A nanobody against a heavy metal-associated domain-containing protein

The surface this nanobody covers, on the heavy metal-associated domain-containing protein of Xanthocytophaga flavus, is a patchwork of loops, helices and strands that mixes aromatic rings and prolines with charged side chains.

Target: MYIRSVLLVAVLSTVVAKGQQLNLMEIGIDGLTCSLCSRSVEMSLRKLDFVQTVYMDLEKTQGRIYFKPELDPQPDKIAQAVKNAGYSVRFLTAVFRLTAGSSKGKCFSIGKNTFQILPFRPDLTWSARHAAKENRSVVQANPVGLDEQAFRFIGKQYLTKTEYTRYRKTILEPTPDSCKGSSVYKITPIDPQ

Starting nanobody: EVQLVESGGGLVQPGGSLRLSCTTSTSISSLLAVGWYRQAPGKQRELVASITSSGDTDYADSMKGRFTISRDNARNTVFLEMNNLTTEDTAVYYCNAYREGEYYRLYRYWGQGTQVTVSS

In silico complex, binder last:
Amino acid sequence: MYIRSVLLVAVLSTVVAKGQQLNLMEIGIDGLTCSLCSRSVEMSLRKLDFVQTVYMDLEKTQGRIYFKPELDPQPDKIAQAVKNAGYSVRFLTAVFRLTAGSSKGKCFSIGKNTFQILPFRPDLTWSARHAAKENRSVVQANPVGLDEQAFRFIGKQYLTKTEYTRYRKTILEPTPDSCKGSSVYKITPIDPQ
Amino acid sequence: EVQLVESGGGLVQPGGSLRLSCTTSTSISSLLAVGWYRQAPGKQRELVASITSSGDTDYADSMKGRFTISRDNARNTVFLEMNNLTTEDTAVYYCNAYREGEYYRLYRYWGQGTQVTVSS
């Protein structure tokens, strides 16, 4: 009675599981009429410790913001940086990668930030796409990938006065207990096209 | 795939009324929102009105209570009642719908449009 040992060479395939990520934000800015204005906003945004890179687009009156990998972005500080530069925020949007499990809930977390998903509103997606001074194209500066989704931040600091007045009741509703955390940001899906 | 068929457009005198209909190929209760957009010659397409699956409505400020959006779930139809029409309301009116996919993905659909002409 002999047991034969079989040496199996296991080939380890590393499958990199991609977790939830915040990939970028775009911020729309009212009153951005000149290159000096654009540079002023850019410098204010670059002072934020979590910001890696900022690209300004004067024609679209907006900025695209990329973040340092291991820091949690703070959307409220981005909005405040634009206000500190002397301008008004027209919109703030973000592109996330979401996992299937986390995408089924009313909220999800990345680092210390919690993002509460509000019901879709066509008016908010349309105004974000067409709020530029001249709507010459509906071009996202970064295409939304297969596992990515765009959202708009909802709150007084991210909406125009007219939009805030229209949605104030929804914005002021209490955050569900399942979505409470140290930093909670309300968002709604938007049409990336 | 969602198909949208508009009807009810035509020629009307100023101060007149029209009702537009949009019939969907799927249950309208399964769509996130159904709405109406319009495009006048040389202008950008603009929101007129939308209604969500929960029954929430949104109207462009310029409609000022002249237009009413409603739905009939049994007929898979969304209506736009347009009253007190002016020549500024002359446009092609498009039905629009949004469907939710996986990962909160949004799929947008357009009808072919129906012409509304307001003239004396």
């Amino acid at each position: 009675m002999y047991i034969r040992s079989v040496l199996l060479v296991a080939v380890l395939s590393t499958v990199v599981a991609k977790g939830q990520q915040l990939n970028l934000m775009e911020i729309g800015i009212d009153g951005l009429t000149c290159s000096l204005c654009s540079r002023s906003v850019e410098m204010s945004l670059r002072k934020l410790d979590f910001v890696q890179t900022v690209y300004m687009d004067l024609e679209k009156t907006q900025g695209r913001i990329y973040f340092k990998p291991e820091l949690d972005p703070q959307p409220d500080k981005i909005a405040q940086a634009v206000k500190n530069a002397g301008y008004s925020v027209r919109f703030l949007t973000a592109v996330f990668r979401l996992t299937a499990g986390s995408s089924k809930g009313k909220c999800f977390s990345i680092g210390k930030n919690t993002f509460q998903i509000l019901p879709f509103r066509p008016d908010l997606t349309w105004s974000a796409r067409h709020a530029a001074k001249e709507n010459r194209s509906v071009v996202q500066a970064n295409p939304v990938g297969l596992d990515e989704q765009a959202f708009r931040f909802i709150g007084k600091q991210y909406l125009t006065k007219t939009e805030y007045t229209r949605y104030r009741k929804t914005i002021l509703e209490p955050t569900p207990d399942s979505c409470k955390g140290s930093s909670v940001y309300k968002i709604t899906p938007i049409d990336p096209q | 795939e969602v198909q949208l068929v508009e009807s009810g457009g035509g020629l009307v005198q100023p101060g007149g009324s029209l009702r537009l209909s949009c019939t969907t190929s799927t249950s309208i209760s399964s769509l996130l929102a159904v709405g109406w957009y319009r495009q006048a010659p040389g202008k950008q397409r603009e929101l007129v009105a939308s209604i969500t699956s929960s029954g929430d409505t949104d109207y462009a400020d310029s409609m000022k209570g002249r237009f009413t959006i409603s739905r009939d779930n049994a007929r898979n139809t969304v209506f736009l009642e347009m009253n007190n029409l002016t020549t500024e309301d002359t446009a092609v009116y498009y039905c629009n719908a949004y469907r939710e996919g996986e990962y909160y993905r949004l799929y947008r659909y357009w009808g072919q449009g129906t012409q509304v002409t307001v003239s004396s």

All structures and outcomes here come from computational prediction, with nothing measured. Numbering is sequential along each chain, not by an antibody scheme. Each step makes swaps in the template, the best binder so far; the residues they touch are the target's.

The first step is Y103H+L106W. Binder Tyr103 lies against target Leu98, Thr99 and Ala100, and Leu106 against Phe120, Pro189, Ile190 and Asp191. The pair is predicted to impair binding severely. No reliable complex emerges; tryptophan may be too bulky here, though histidine could share the blame.

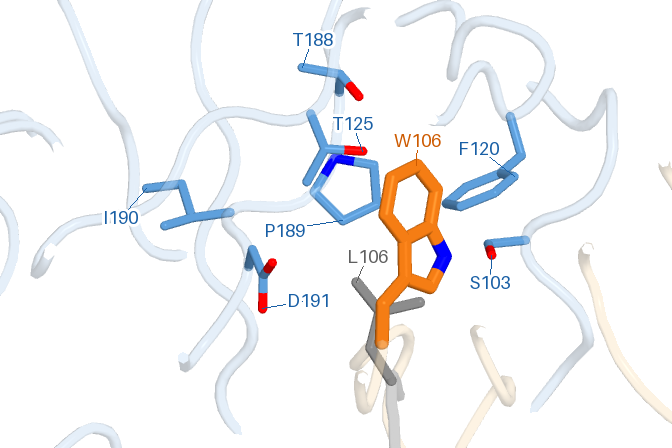
L106W near target Phe120 and Pro189, with the old side chain gray, the new one orange and target residues blue. These views use one predicted model apiece and draw its polar contacts as dashes; a bond that most other predictions lack is treated as absent in the text.

In L32E+Y59W+Y104I, binder Leu32 starts on Phe120, Tyr59 grazes Arg166, and Tyr104 covers Leu98, Ser103, Ile117, Phe151 and Pro189 while hydrogen-bonding to target backbone. The variant is predicted to bind better and becomes the template. Glu32 stays on Phe120, Trp59 remains peripheral, and Ile104 gives up Pro189 and the hydrogen bonds. New links from binder Tyr98 to Asp191 and binder Glu100 to Lys106 may compensate.

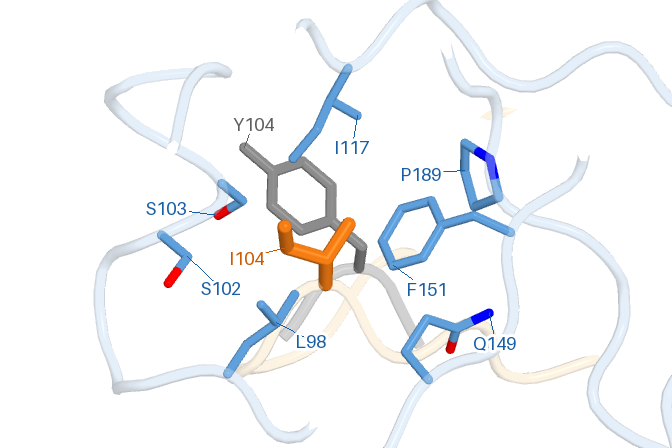
Y104I among target Leu98, Ile117 and Phe151.

Y98R+I104V alters two CDR3 residues: Tyr98, on target Phe120 and Asp191, and Ile104, on the Ile117 and Phe151 patch. It underperforms badly in silico, with no dependable pose. Arginine could pair with aspartate but is perhaps a poor substitute for the ring.

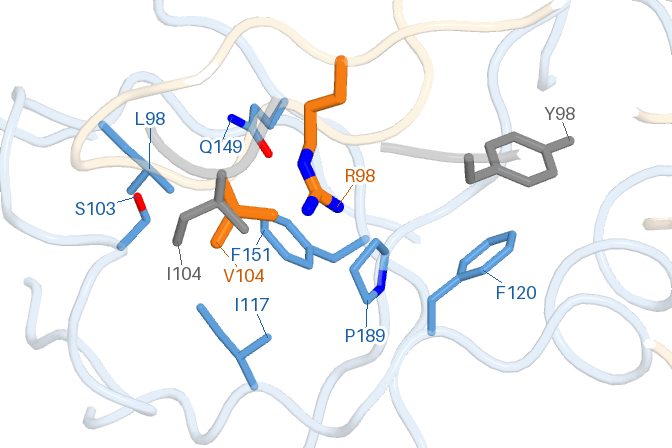
Y98R+I104V with target Phe120, Ile117 and Phe151.

E32L+Y103V+I104Q changes the binder's glutamate on Phe120, tyrosine on Leu98 through Ala100, and isoleucine on Leu98, Ser103, Ile117 and Phe151. Together they are predicted to improve binding, and all are carried forward. Leu32 and Val103 keep their predecessors' partners, while Gln104 retains only Ile117 and Phe151. The contacts don't explain the gain.

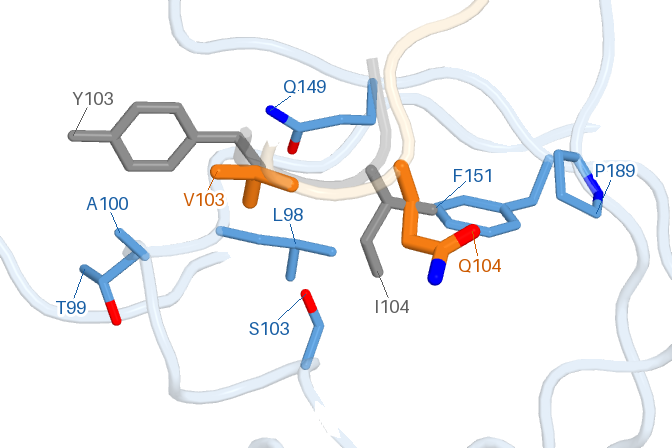
Y103V+I104Q beside target Leu98, Thr99, Ala100 and Phe151.

Next comes L32V+D58S+Y98Q. Binder Leu32 and Tyr98 share Phe120, while Asp58 forms a salt bridge with Arg121 and a hydrogen bond to the Asp123 backbone. The result is predicted to bind far more weakly and cannot be placed reliably. Removing a charge pair and an aromatic contact together is a plausible cause.

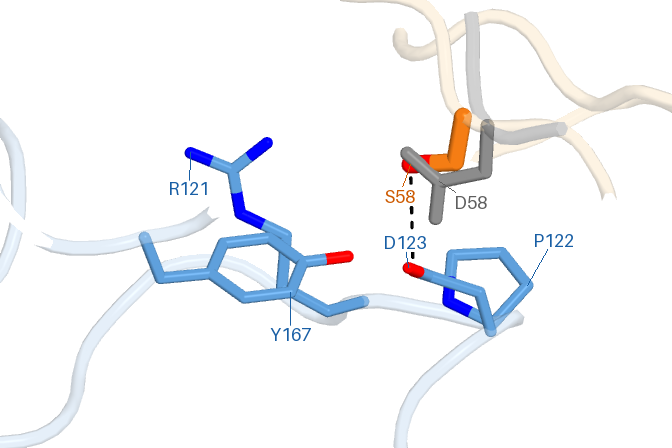
D58S near target Arg121 and Asp123.

T52Y+V103Y puts tyrosines where binder Thr52 meets Pro122 and Val103 meets Leu98 through Ala100. This is predicted to be very harmful, leaving the docking uncertain. Earlier templates accommodated Tyr103, so I suspect crowding at position 52.

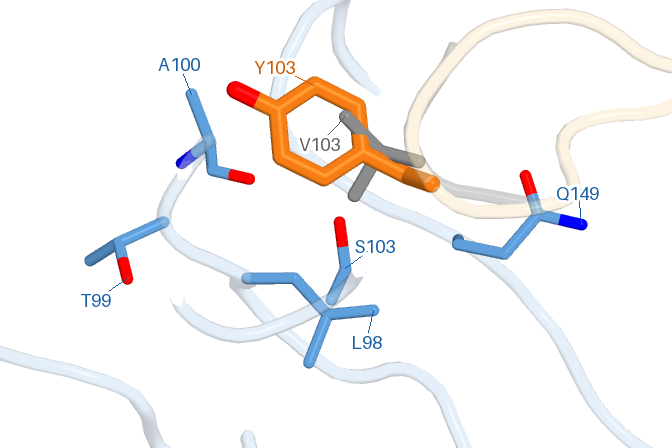
V103Y beside target Leu98, Thr99 and Ala100.

L32I+Y98R replaces two binder side chains resting on Phe120, the tyrosine also reaching Asp191. Predicted binding is much worse, and no convincing arrangement appears. The lost ring seems likelier to matter than the conservative leucine swap.

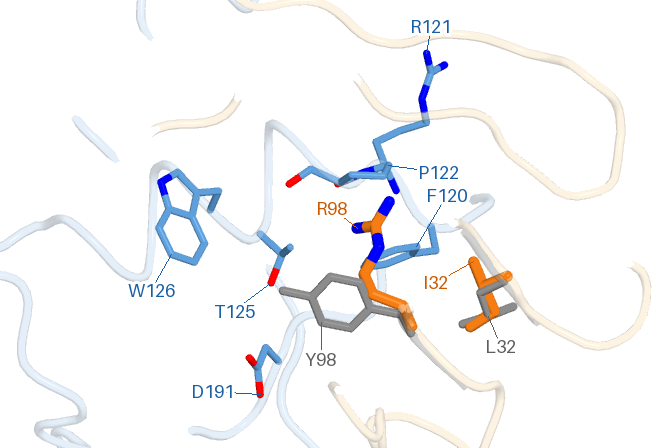
L32I+Y98R superimposed on the template's pose, near target Phe120 and Asp191.

With Y98P+L106I, that tyrosine changes alongside the binder's leucine on Phe120, Pro189 and Ile190. The design underperforms heavily in silico and has no trustworthy pose. Proline removes the ring and restricts the backbone, which could distort CDR3.

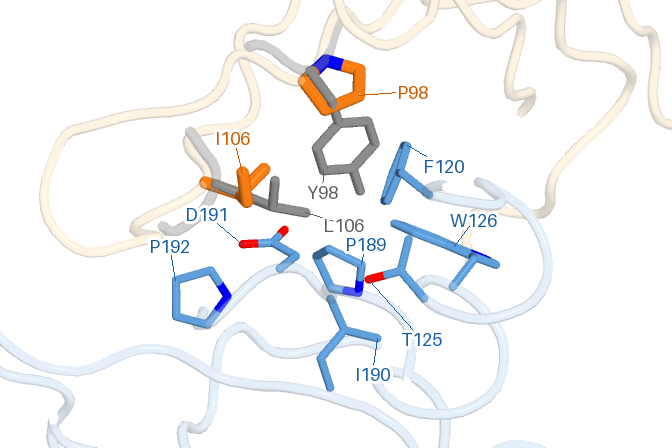
Y98P+L106I overlaid on the template's pose, by target Phe120, Pro189 and Asp191.

L32M+A33V+S50T involves binder Leu32 and Ala33, both on Phe120, and Ser50, on Pro122. The trio is predicted to impair binding greatly. Met32 holds Phe120, but Val33 shifts to Pro122 and Thr50 only brushes it. There may be little room for branched side chains around this proline.

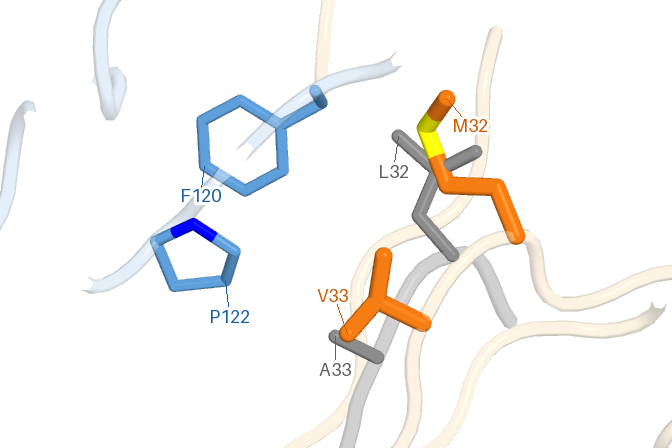
L32M+A33V with target Phe120 and Pro122.

T52S+R105S shortens binder Thr52, on Pro122, and Arg105, which hydrogen-bonds to the backbone of Gly145 and Glu148 and leans on Leu146 and Pro192. Much weaker binding is predicted, without a credible complex. Serine probably cannot reach the target loop as arginine does.

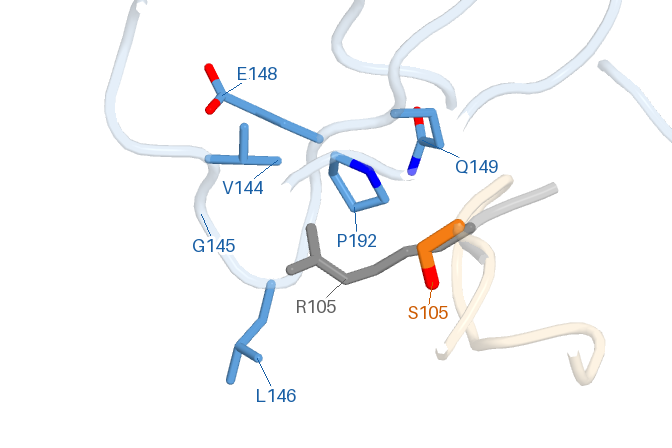
R105S mapped onto the template's pose, near target Gly145, Leu146 and Glu148.

In T57M+D58E+R108N, binder Thr57 initially skims Arg121, while Asp58 and Arg108 form salt bridges with Arg121 and Asp191 respectively. The variant is predicted to bind far worse. Met57 finds no lasting partner; Glu58 meets Pro122 and keeps the Asp123 backbone bond; Asn108 hydrogen-bonds to Asp191. Both salt bridges vanish, which likely accounts for the drop.

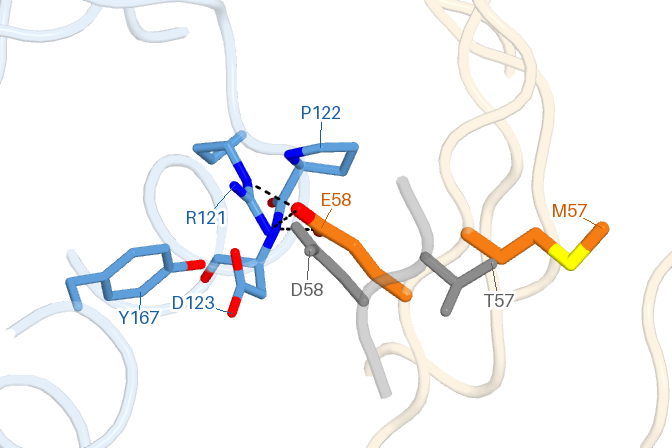
T57M+D58E beside target Arg121, Pro122 and Asp123.

L32Y+L106F makes aromatics of the two binder leucines touching Phe120. In silico, it underperforms by a wide margin. Both rings reach Phe120, and Tyr32 bonds to its backbone, but Phe106 loses Ile190, and binder Ala33, Ser50 and Asp58 shed contacts. The added bulk may displace these neighbours.

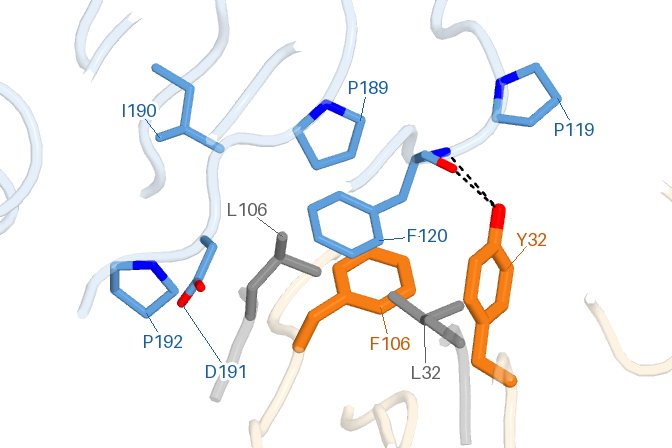
L32Y+L106F around target Phe120 and Pro189.

Y98R+V103L exchanges the binder's tyrosine on Phe120 and Asp191 and its valine on Leu98 through Ala100. The combination is predicted to be strongly harmful, and its placement is unresolved. Every variant lacking Tyr98 has fared this way, which implicates the ring, although none changes it alone.

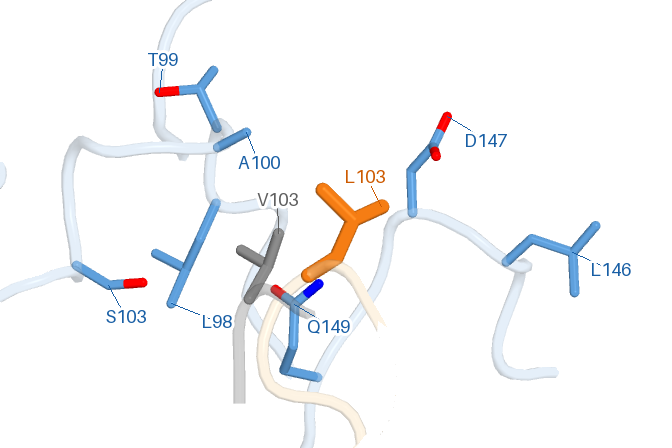
V103L set onto the template's pose, beside target Leu98, Thr99 and Ala100.

L32F+T52V+L106I revisits both binder leucines on Phe120 and the threonine on Pro122. It is predicted to bind much more weakly. Phe32 and Val52 keep those partners, Ile106 trades Ile190 for Asp191, and binder Asp58 loses its backbone bond. Bulk at 32 or the missing hydroxyl at 52 could be responsible.

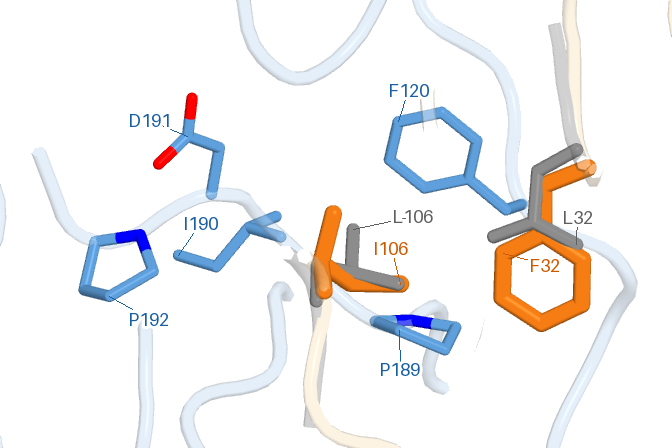
L32F+L106I with target Phe120, Pro189 and Asp191.

T57I+L106I changes binder Thr57, at the edge of Arg121, and Leu106, on Phe120, Pro189 and Ile190. This design is predicted to bind more tightly and takes over as template. Ile57 remains marginal, Ile106 adds Asp191, and binder Arg105 gains a bond to the Leu146 backbone. CDR3 may fit more snugly, though neither swap is isolated, and the earlier losses with L106I probably reflect its companions.

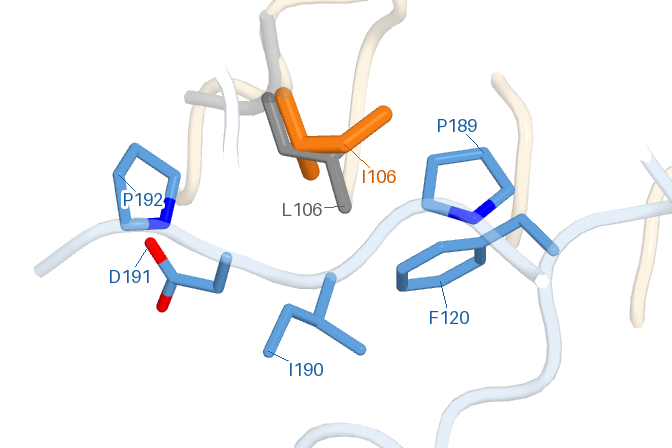
L106I against target Phe120, Pro189, Ile190 and Asp191.

S50L+I106L enlarges the binder's serine on Pro122 and reverts the isoleucine spanning Phe120 and Pro189 through Asp191. The step is predicted to impair binding sharply. Leu106 drops Asp191, and Leu50 touches Pro122 while binder Ala33 and Thr52 lose it. Since Leu106 served earlier templates, crowding by Leu50 is the likelier cause.

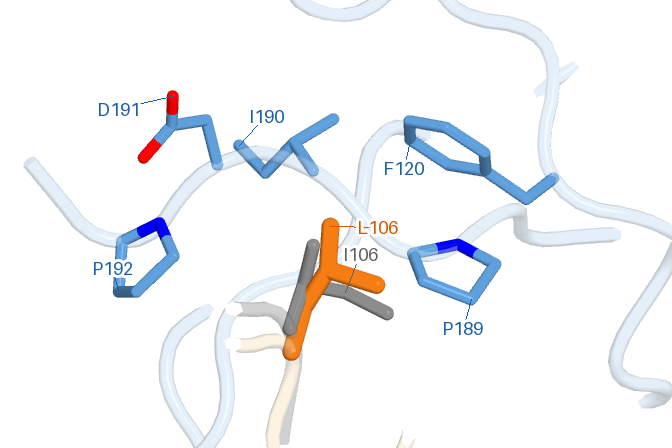
I106L near target Phe120, Ile190 and Asp191.

I57W+R108L replaces binder Ile57, grazing Arg121, and Arg108, which pairs with Asp191 and hydrogen-bonds to His130. It is predicted to bind far worse. Trp57 makes no consistent contact, Leu108 scarcely reaches Asp191 and Gln193, and binder Asp58 releases Arg121 and Asp123. Losing both salt bridges again looks costly.

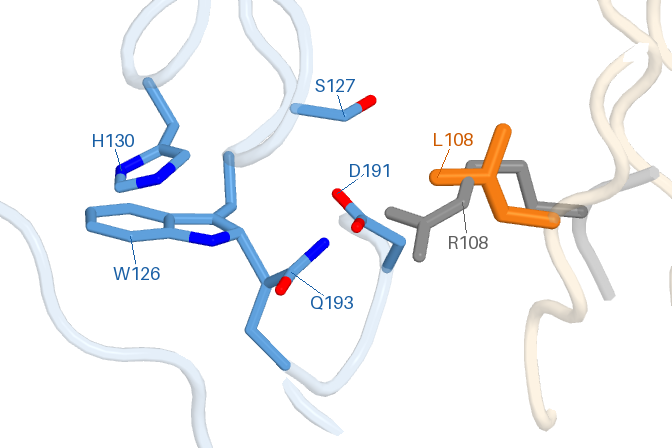
R108L among target His130, Asp191 and Gln193.

I57T+D58N changes the same isoleucine and neutralizes the binder's aspartate on Arg121 and Asp123. The variant underperforms in silico, though less drastically, and the template stands. Thr57 has no stable partner, and Asn58 rests on Asp123 without the salt bridge or backbone bond. Binder Asp56 picks up Arg121, perhaps softening the loss.

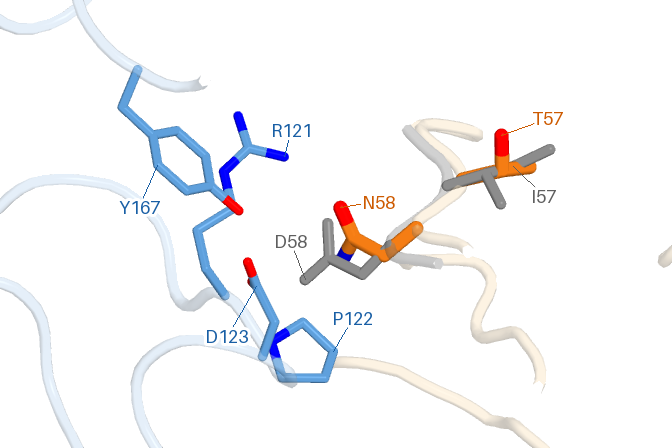
I57T+D58N beside target Arg121 and Asp123.

The best design is the template left by T57I+L106I. Relative to the start it carries T57I+Y59W+Y103V+Y104Q+L106I, and it is predicted to bind far better, in a confidently modelled complex.

Final nanobody: EVQLVESGGGLVQPGGSLRLSCTTSTSISSLLAVGWYRQAPGKQRELVASITSSGDIDWADSMKGRFTISRDNARNTVFLEMNNLTTEDTAVYYCNAYREGEVQRIYRYWGQGTQVTVSS

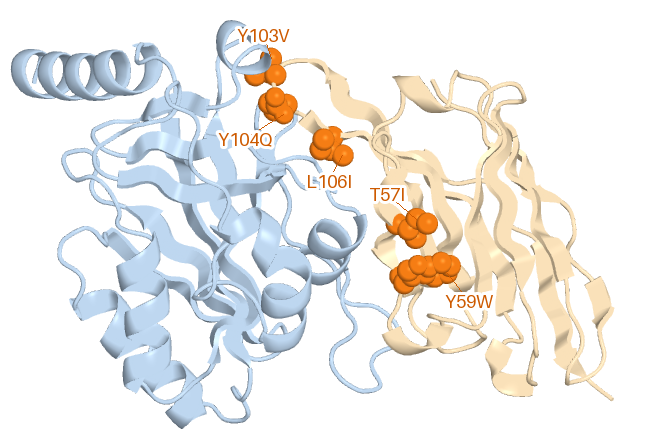
The final complex, target pale blue and binder pale orange, with side chains that differ from the start as orange spheres.

Against this target, the predictions favor surrounding its Phe120 with binder Tyr98 and medium-sized aliphatics, Leu32 and Ile106, although glutamate at 32 also appears in an improved design. Around target Pro122 they favor the binder's small Ala33, Ser50 and Thr52. Binder Asp58 and Arg108 supply opposite charges for target Arg121 and Asp191, and binder Arg105 reaches the backbone of the Gly145 loop. In the framework, Tyr37, Arg45 and Trp110 cover target Trp126 and Asp61 pairs with target Arg166, though no step tests them.

Binder positions 103 and 104 look more permissive, accepting valine and glutamine in place of tyrosines, while 57 and 59 hardly engage the target. Since every swap came in company, the cautions are inferences: the predictions disfavor replacing Tyr98, putting aromatics at 32 or 106, adding bulk around target Pro122, shortening Arg105, and disturbing the salt bridges at 58 and 108.